The binder covers a stretch of the Clp R domain-containing protein from an Acidimicrobiia bacterium that is built largely from loops, with short helical segments and the edge of some strands alongside. This surface mixes hydrophobic side chains with exposed backbone and a few charges. The binder is an 83-residue minibinder. All structures and binding effects described here are computed predictions, with no experimental measurement behind them.

Target sequence: MSSLVQRLLAQAETKRHGGVVSRVHILVGILANVSPGALQRQFGQAAAGSPLAGAELVFHLVADPQSPDALAVRVMEVDPAA

Starting binder: MKYTEEELRRLIYWAVGRAIESIKKNPESLVNNEEDIKEYLKFVVAALAEFYGADPEYVVKLFLEYAEKDEKLKEFIKKGLSA

Co-folded model of the target and the binder:
Amino acid sequence: MSSLVQRLLAQAETKRHGGVVSRVHILVGILANVSPGALQRQFGQAAAGSPLAGAELVFHLVADPQSPDALAVRVMEVDPAA
Amino acid sequence: MKYTEEELRRLIYWAVGRAIESIKKNPESLVNNEEDIKEYLKFVVAALAEFYGADPEYVVKLFLEYAEKDEKLKEFIKKGLSA
């Protein structure tokens, strides 16, 4: 499990307020060299058996390559299940 | 967003270089097989083209120019962005 995925799991847990999570909103910089498919796959594997299991990853792109966040990958917020 | 041809080339070429060097040097990179790299390259091409208002084919051209002296990288970019 990559150190990035471990960090994102910790961030998602920090924002969870109990209960099952339906979505995890991730800010992804255009230069961050993160494949959405790879992240979904590895996050899903690492989250198995936890309240984050099965959550949909929603990516929010920082499209400006000169942005301070162009290399960023971080959890913005999580959404509870209904 | 409108740029002169010279400005557009400079901005996109810089971003292309950053993207490729990040793949090579980022220990937290999640592009670890051919399909992941293809997906990332397609994503970046589309995003840069949209952000700068450029033709996606022009962005691909600049990727290939950046990889000019690395035939393995050049061929990989061609395969990743042609499908």
């Amino acid at each position: 499990m990559s150190s990035l995925v471990q960090r994102l799991l910790a961030q998602a847990e920090t924002k969870r307020h109990g209960g099952v999570v339906s979505r995890v909103h991730i800010l992804v910089g255009i230069l961050a060299n993160v494949s959405p498919g790879a992240l979904q796959r590895q996050f899903g594997q690492a989250a198995a058996g936890s309240p984050l299991a099965g959550a949909e990853l929603v990516f929010h792109l920082v499209a400006d390559p000169q942005s301070p966040d162009a290399l960023a990958v971080r959890v913005m917020e999580v959404d509870p299940a209904a | 967003m409108k740029y002169t041809e010279e400005e557009l080339r400079r901005l996109i070429y810089w971003a292309v270089g950053r993207a490729i060097e990040s793949i090579k040097k980022n220990p937290e990179s999640l592009v670890n097989n051919e399909e992941d790299i293809k997906e990332y390259l397609k994503f970046v091409v589309a995003a840069l083209a949209e952000f700068y208002g450029a033709d996606p084919e022009y962005v691909v051209k600049l990727f290939l120019e950046y990889a000019e002296k690395d035939e393995k990288l050049k061929e990989f970019i061609k395969k990743g962005l042609s499908a």

At the start, the binder's first helix lies against target L31, P65 and Q66. The loop that follows reaches target L4, R7 and N33, and the second helix runs from target S35 and R41 past I30 and L61 to the A63–P65 loop. Each variant is made from the working design, the best so far, and compared with it.

## A47V

Binder A47, in the second helix, rests against target I30. Does predicted binding survive A47V intact? Yes, and it improves. Valine keeps I30 and also reaches target L61 and A63, while binder F43 gains contact with I30 and binder L48 loses it. The two added methyl groups probably fill spare room in a hydrophobic patch. A47V enters the working design.

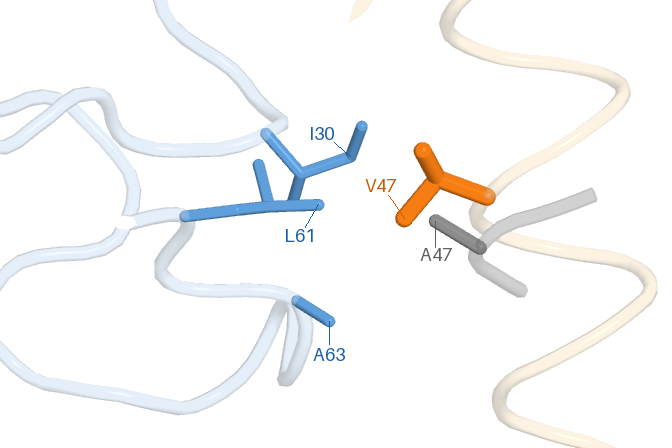
A47V beside target I30, L61 and A63, with the old side chain in gray, the new one in orange and target residues in blue. Throughout, dashed lines are the polar contacts of just the one model drawn; a bond that most other predictions lack is treated as absent in the text.

## A15D

Binder A15, in the first helix, sits against target P65. Is the A15D variant predicted to bind more tightly than the working design? No, binding is far weaker. Aspartate still touches P65, but binder W14 loses P65 and Q66, and binder S22 loses its hydrogen bond to the target L31 backbone. A larger, charged group probably fits poorly against the nonpolar proline ring.

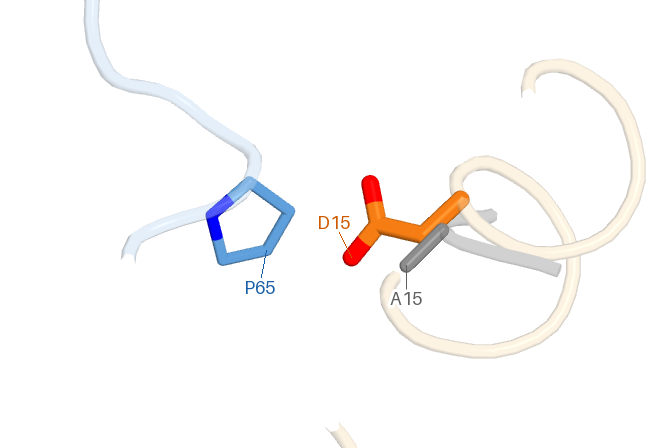
A15D beside target P65.

## F51I

Binder F51, in the second helix, lies across target A63, D64 and P65. Does F51I undermine what the working design does well? Yes, predicted binding weakens. Isoleucine retains only A63. It is still hydrophobic, but its short, branched shape seems unable to cover the loop as a flat ring does.

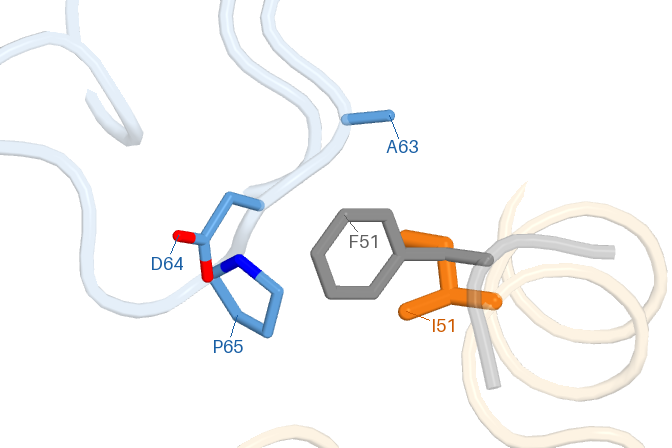
F51I beside target A63, D64 and P65.

## E5K+P27G

Neither binder E5, in the first helix, nor binder P27, in the loop, has a lasting contact with the target. Does predicted binding come through E5K+P27G intact? Yes, and it improves. The new residues make no lasting contact either, so the interface offers no explanation. Altered charge or loop flexibility could matter, but the two effects cannot be separated. Both replacements are carried forward.

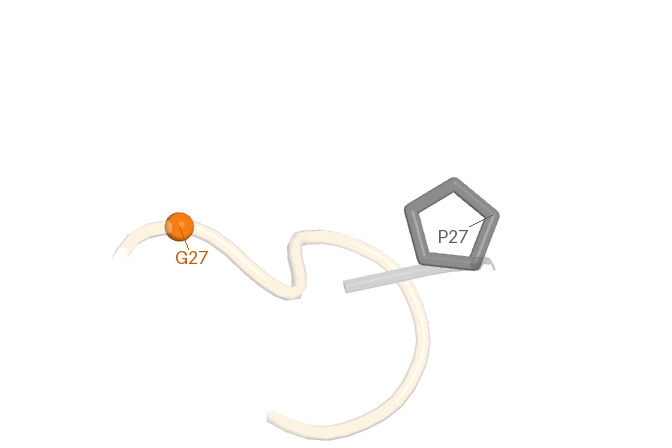
P27G, with the old binder laid onto the new pose and no target residue near enough to draw.

## F51M

Binder F51 still spans target A63, D64 and P65. Does the F51M variant hold the target more tightly? No, its predicted binding is far weaker. Methionine reaches A63 and D64 but misses P65, and binder L48 loses P65 too. Binder F43 also leaves target I30. As with isoleucine, the likely deficit is an aromatic face against the proline.

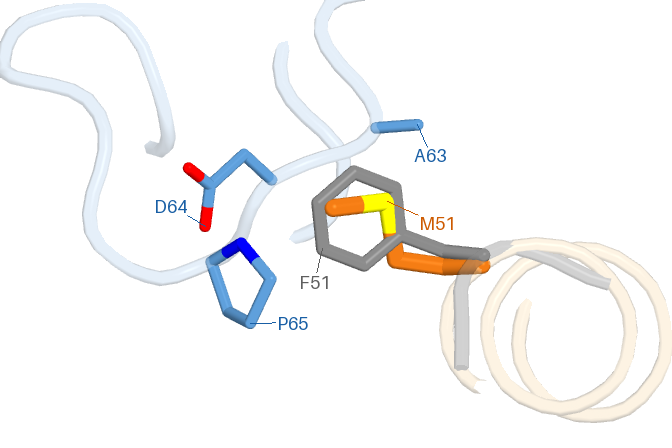
F51M beside target A63, D64 and P65.

## A19W

Binder A19, in the first helix, only grazes target L31. Does A19W undermine the working design? Yes, predicted binding falls sharply. Tryptophan does press against L31, and binder R18 finds new partners, but binder S22 loses its bond to the L31 backbone and binder E39 loses its salt bridge to target R41. The bulky ring may push the binder out of position, costing more than the added contact returns.

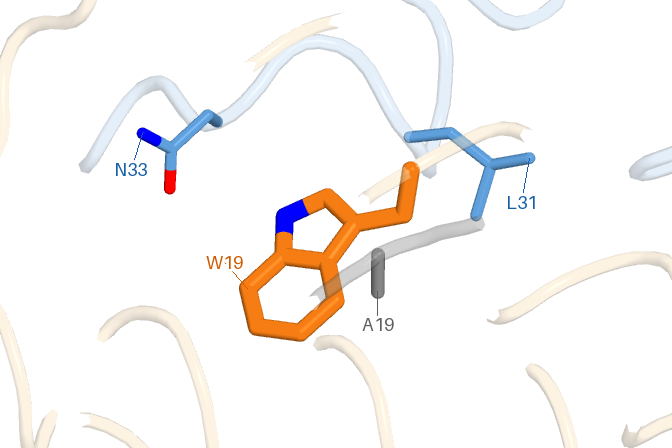
A19W beside target L31 and N33.

## Y40M

Binder Y40, in the second helix, forms a hydrogen bond to the target I30 backbone and lies against target N33 and V34. Does predicted binding withstand Y40M? No, it weakens greatly. Methionine keeps only N33, and nearby the binder loses its contact from F43 to target P36 and its salt bridge from E39 to target R41. A flexible nonpolar chain probably cannot replace a ring that holds a hydrogen-bond donor in place.

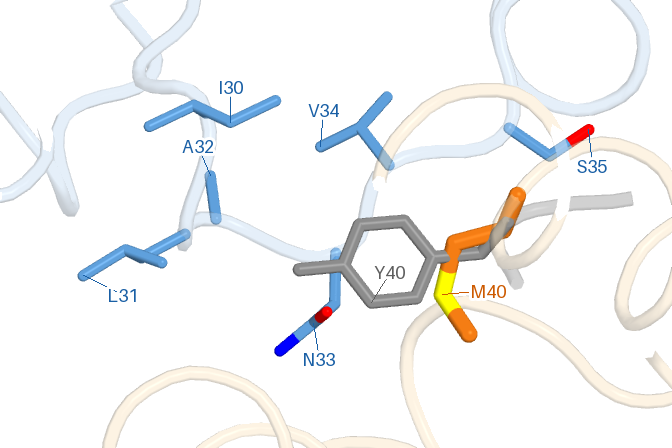
Y40M beside the target segment from I30 to S35.

## Y40A

Y40A trims the same binder tyrosine, with its hold on target I30, N33 and V34, to a methyl group. Is binding predicted to be tighter? No, it is far weaker. Alanine touches only N33, and new hydrogen bonds from binder S22 and V31 do not make up the loss. Since both a long and a short substitute fare badly, the site seems to need something particular to tyrosine.

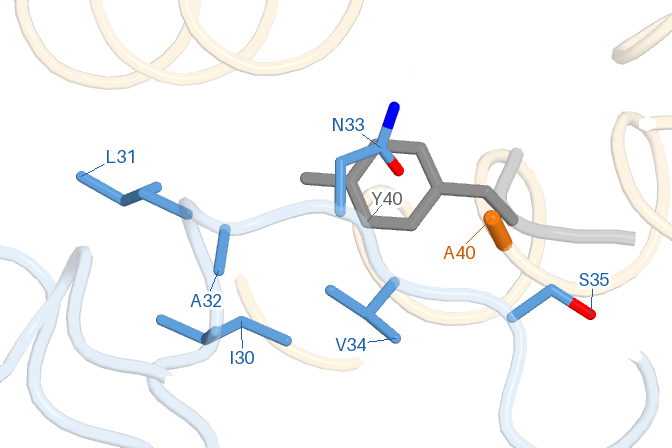
Y40A beside the target segment from I30 to S35.

## A15L

A15L puts a larger, uncharged side chain where binder A15 meets target P65. Does it undermine the working design? Yes, the prediction is far worse. The variant has no reliable placement on the target, so its contacts cannot be read. Taken with aspartate, leucine suggests that space is tight here regardless of charge.

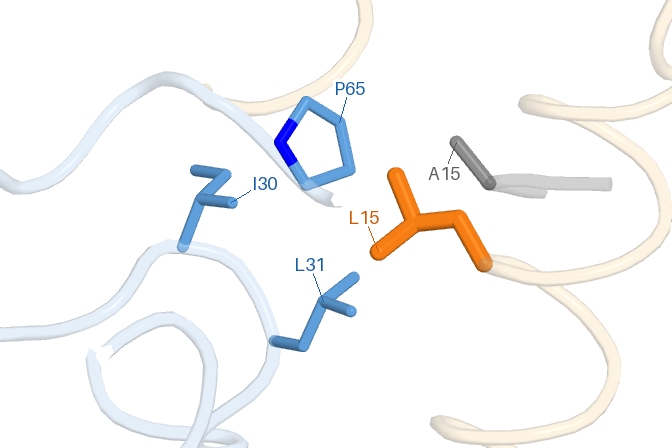
A15L laid onto the earlier design's pose, beside target I30, L31 and P65.

## Y40F

Y40F removes just the hydroxyl from binder Y40, the residue bonded to the target I30 backbone and resting on N33 and V34. Does predicted binding survive intact? No, it is far weaker. Phenylalanine stays on N33 but loses both the hydrogen bond and V34. Because the ring is preserved, this comparison points to the hydroxyl as the likely anchor.

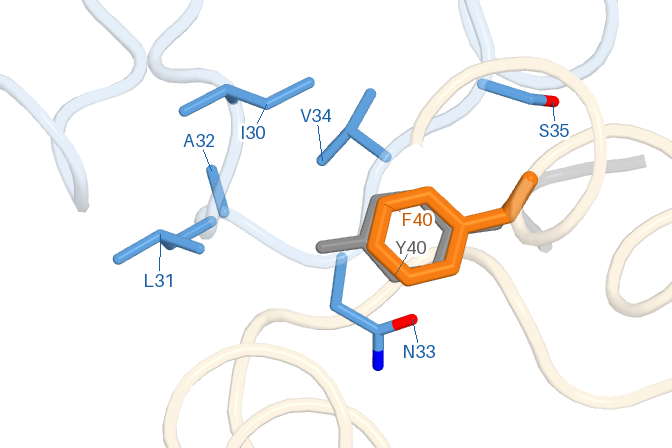
Y40F beside the target segment from I30 to S35.

## E28Y

Binder E28, in the loop, forms a salt bridge with target R7. Is the E28Y variant expected to bind more tightly? No, it fares far worse, and the prediction cannot settle on a trustworthy pose. Tyrosine both removes the charge and adds a bulky ring, and without a pose it is unclear which matters.

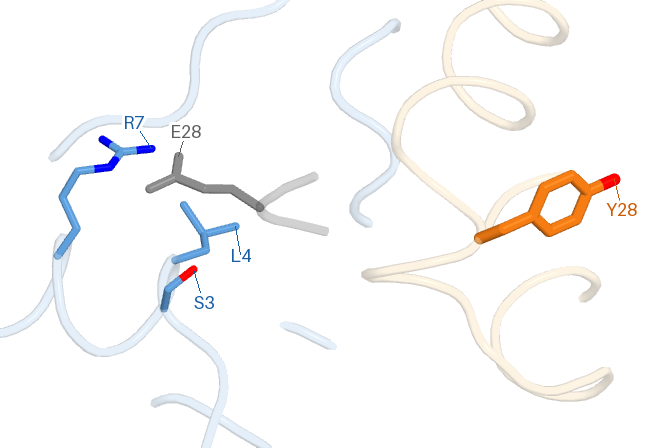
E28Y laid onto the earlier design's pose, beside target S3, L4 and R7.

## W14F+S29K

Binder W14, in the first helix, rests on target P65 and Q66, while binder S29, in the loop, forms hydrogen bonds with target N33. Does W14F+S29K undermine the working design? No, predicted binding keeps pace. Phenylalanine has no lasting target contact, and lysine merely brushes target S2. The original contacts appear dispensable, although one replacement could be offsetting the other. Neither is adopted.

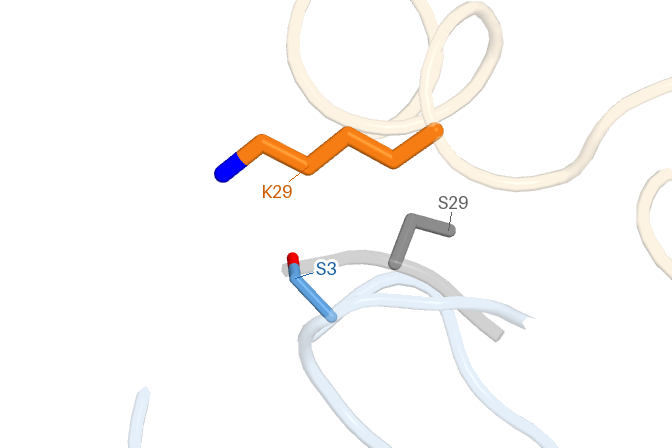
S29K beside target S3, with the old binder laid onto the new pose.

## E28D+E39M

Binder E28 pairs with target R7. Binder E39, in the second helix, pairs with target R41 and touches S35 and G37. Does predicted binding survive E28D+E39M? Yes, it is about the same. Aspartate makes no lasting contact, methionine lies against target G37 and A38, and both salt bridges are gone. Neither bridge seems essential in this combination, which hints that tyrosine's bulk was the trouble at binder position 28. The working design is unchanged.

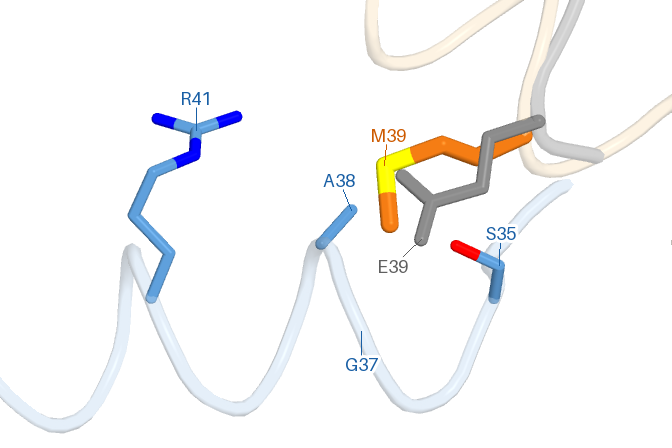
E39M beside target S35, G37, A38 and R41.

## F43D

Binder F43, in the second helix, sits among target I30, P36 and L61. Does the F43D variant bind more tightly? No, predicted binding is far weaker, and no dependable pose emerges. The probable cause is the exchange of a large hydrophobic ring for a small charged group, which would have to shed water to sit in these nonpolar surroundings.

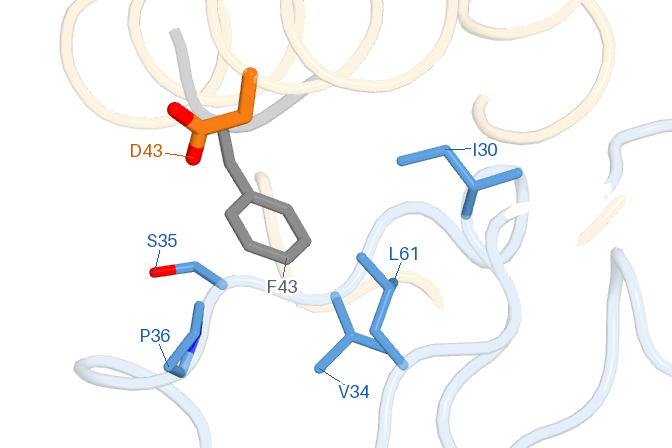
F43D beside target I30, V34, S35, P36 and L61.

## L30R

Binder L30, in the loop, touches target L4, V5, V34, L39 and Q42, and its backbone forms a hydrogen bond with Q42. Does L30R undermine the working design? No, the prediction is that it builds on it. Arginine keeps L4, gives up the other partners, and lies against target A32 with a hydrogen bond to its backbone. Binder E28 also gains contact with L4. Arginine's long stem can plausibly preserve some packing while its tip reaches an exposed backbone oxygen. L30R is carried forward.

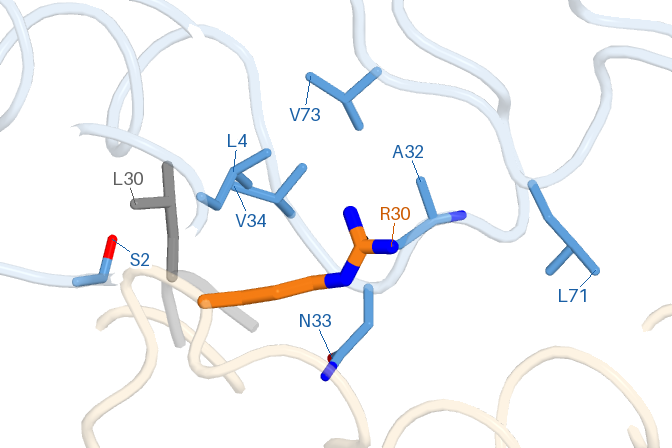
L30R beside target S2, L4, A32, N33, V34, L71 and V73.

## L8K

Binder L8, in the first helix, has no lasting contact with the target. Does predicted binding survive L8K intact? Yes, and it improves. Lysine stays clear of the target too, so contacts do not account for the gain. An effect on the binder's own fold or overall charge is possible. L8K joins the working design.

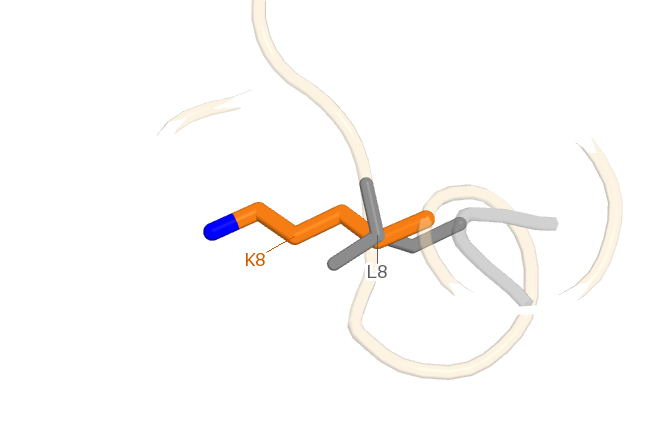
L8K, with no target residue near enough to draw.

## Y40H

Binder Y40 now forms hydrogen bonds to the backbone of both target I30 and N33, and rests on N33 and V34. Is the Y40H variant predicted to bind more tightly? No, binding is far weaker. Histidine stays on N33 and bonds to the target A32 backbone instead, while binder N26 loses its bond to N33 and binder E28 leaves target L4. A polar ring is apparently not enough, and histidine is probably too short to reach where the hydroxyl does.

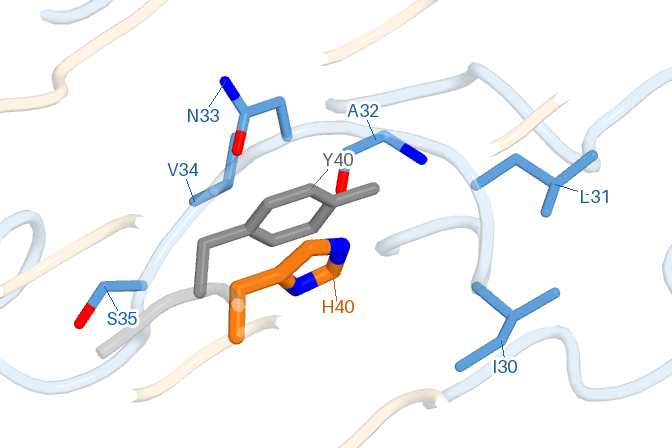
Y40H beside the target segment from I30 to S35.

## F51L

Binder F51 covers target A63, D64 and P65. Does F51L undermine the working design? Yes, predicted binding drops steeply. Leucine only skims those three residues, and binder L48 and Y52 both lose P65. Like isoleucine and methionine, it seems to lack the broad face needed to seat this end of the helix.

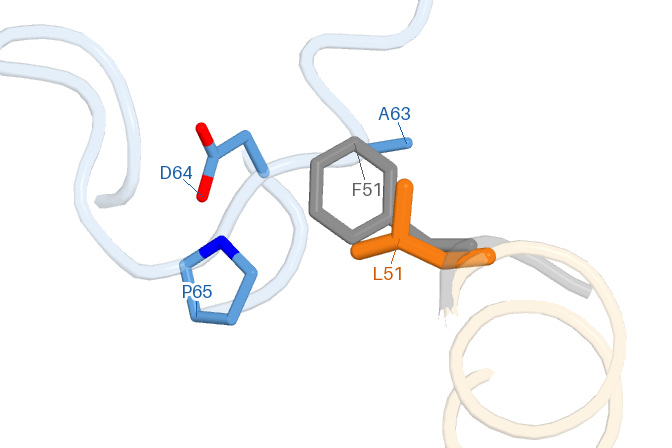
F51L beside target A63, D64 and P65.

## The resulting design and the target's preferences

The best design overall carries E5K+L8K+P27G+L30R+A47V. It is predicted to bind far better than the starting design, with a confidently modelled interface.

Final binder: MKYTKEEKRRLIYWAVGRAIESIKKNGESRVNNEEDIKEYLKFVVAVLAEFYGADPEYVVKLFLEYAEKDEKLKEFIKKGLSA

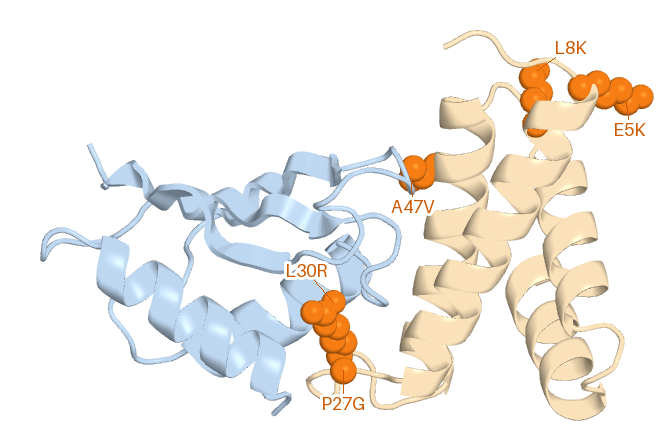
The whole final complex, with the target in pale blue, the binder in pale orange and side chains that differ from the start as orange spheres.

The predictions favor an interface carried by the binder's second helix. Position 40 calls for tyrosine, with its hydrogen bonds to the backbone of target I30 and N33. The hydrophobic patch around target I30 and L61 suits phenylalanine at binder position 43 and valine at 47. At binder position 51, phenylalanine covers the target A63–P65 loop better than any of the nonaromatic substitutes tried.

In the first helix, the predictions favor small side chains at binder positions 15 and 19, facing target P65 and L31. In the loop they favor arginine at binder position 30, which reaches the backbone of target A32 and L71 in the final model despite lying near the like charge of target R7. Away from the interface, K8 and the pair of K5 and G27 are favored for reasons the contacts do not reveal. Binder positions 14, 28, 29 and 39 show some latitude, though only in paired replacements.

The changes the predictions argue against are added bulk at binder positions 15 and 19, tyrosine at 28, an acidic group at 15 or 43, and loss of the tyrosine hydroxyl at 40 or the aromatic ring at 51.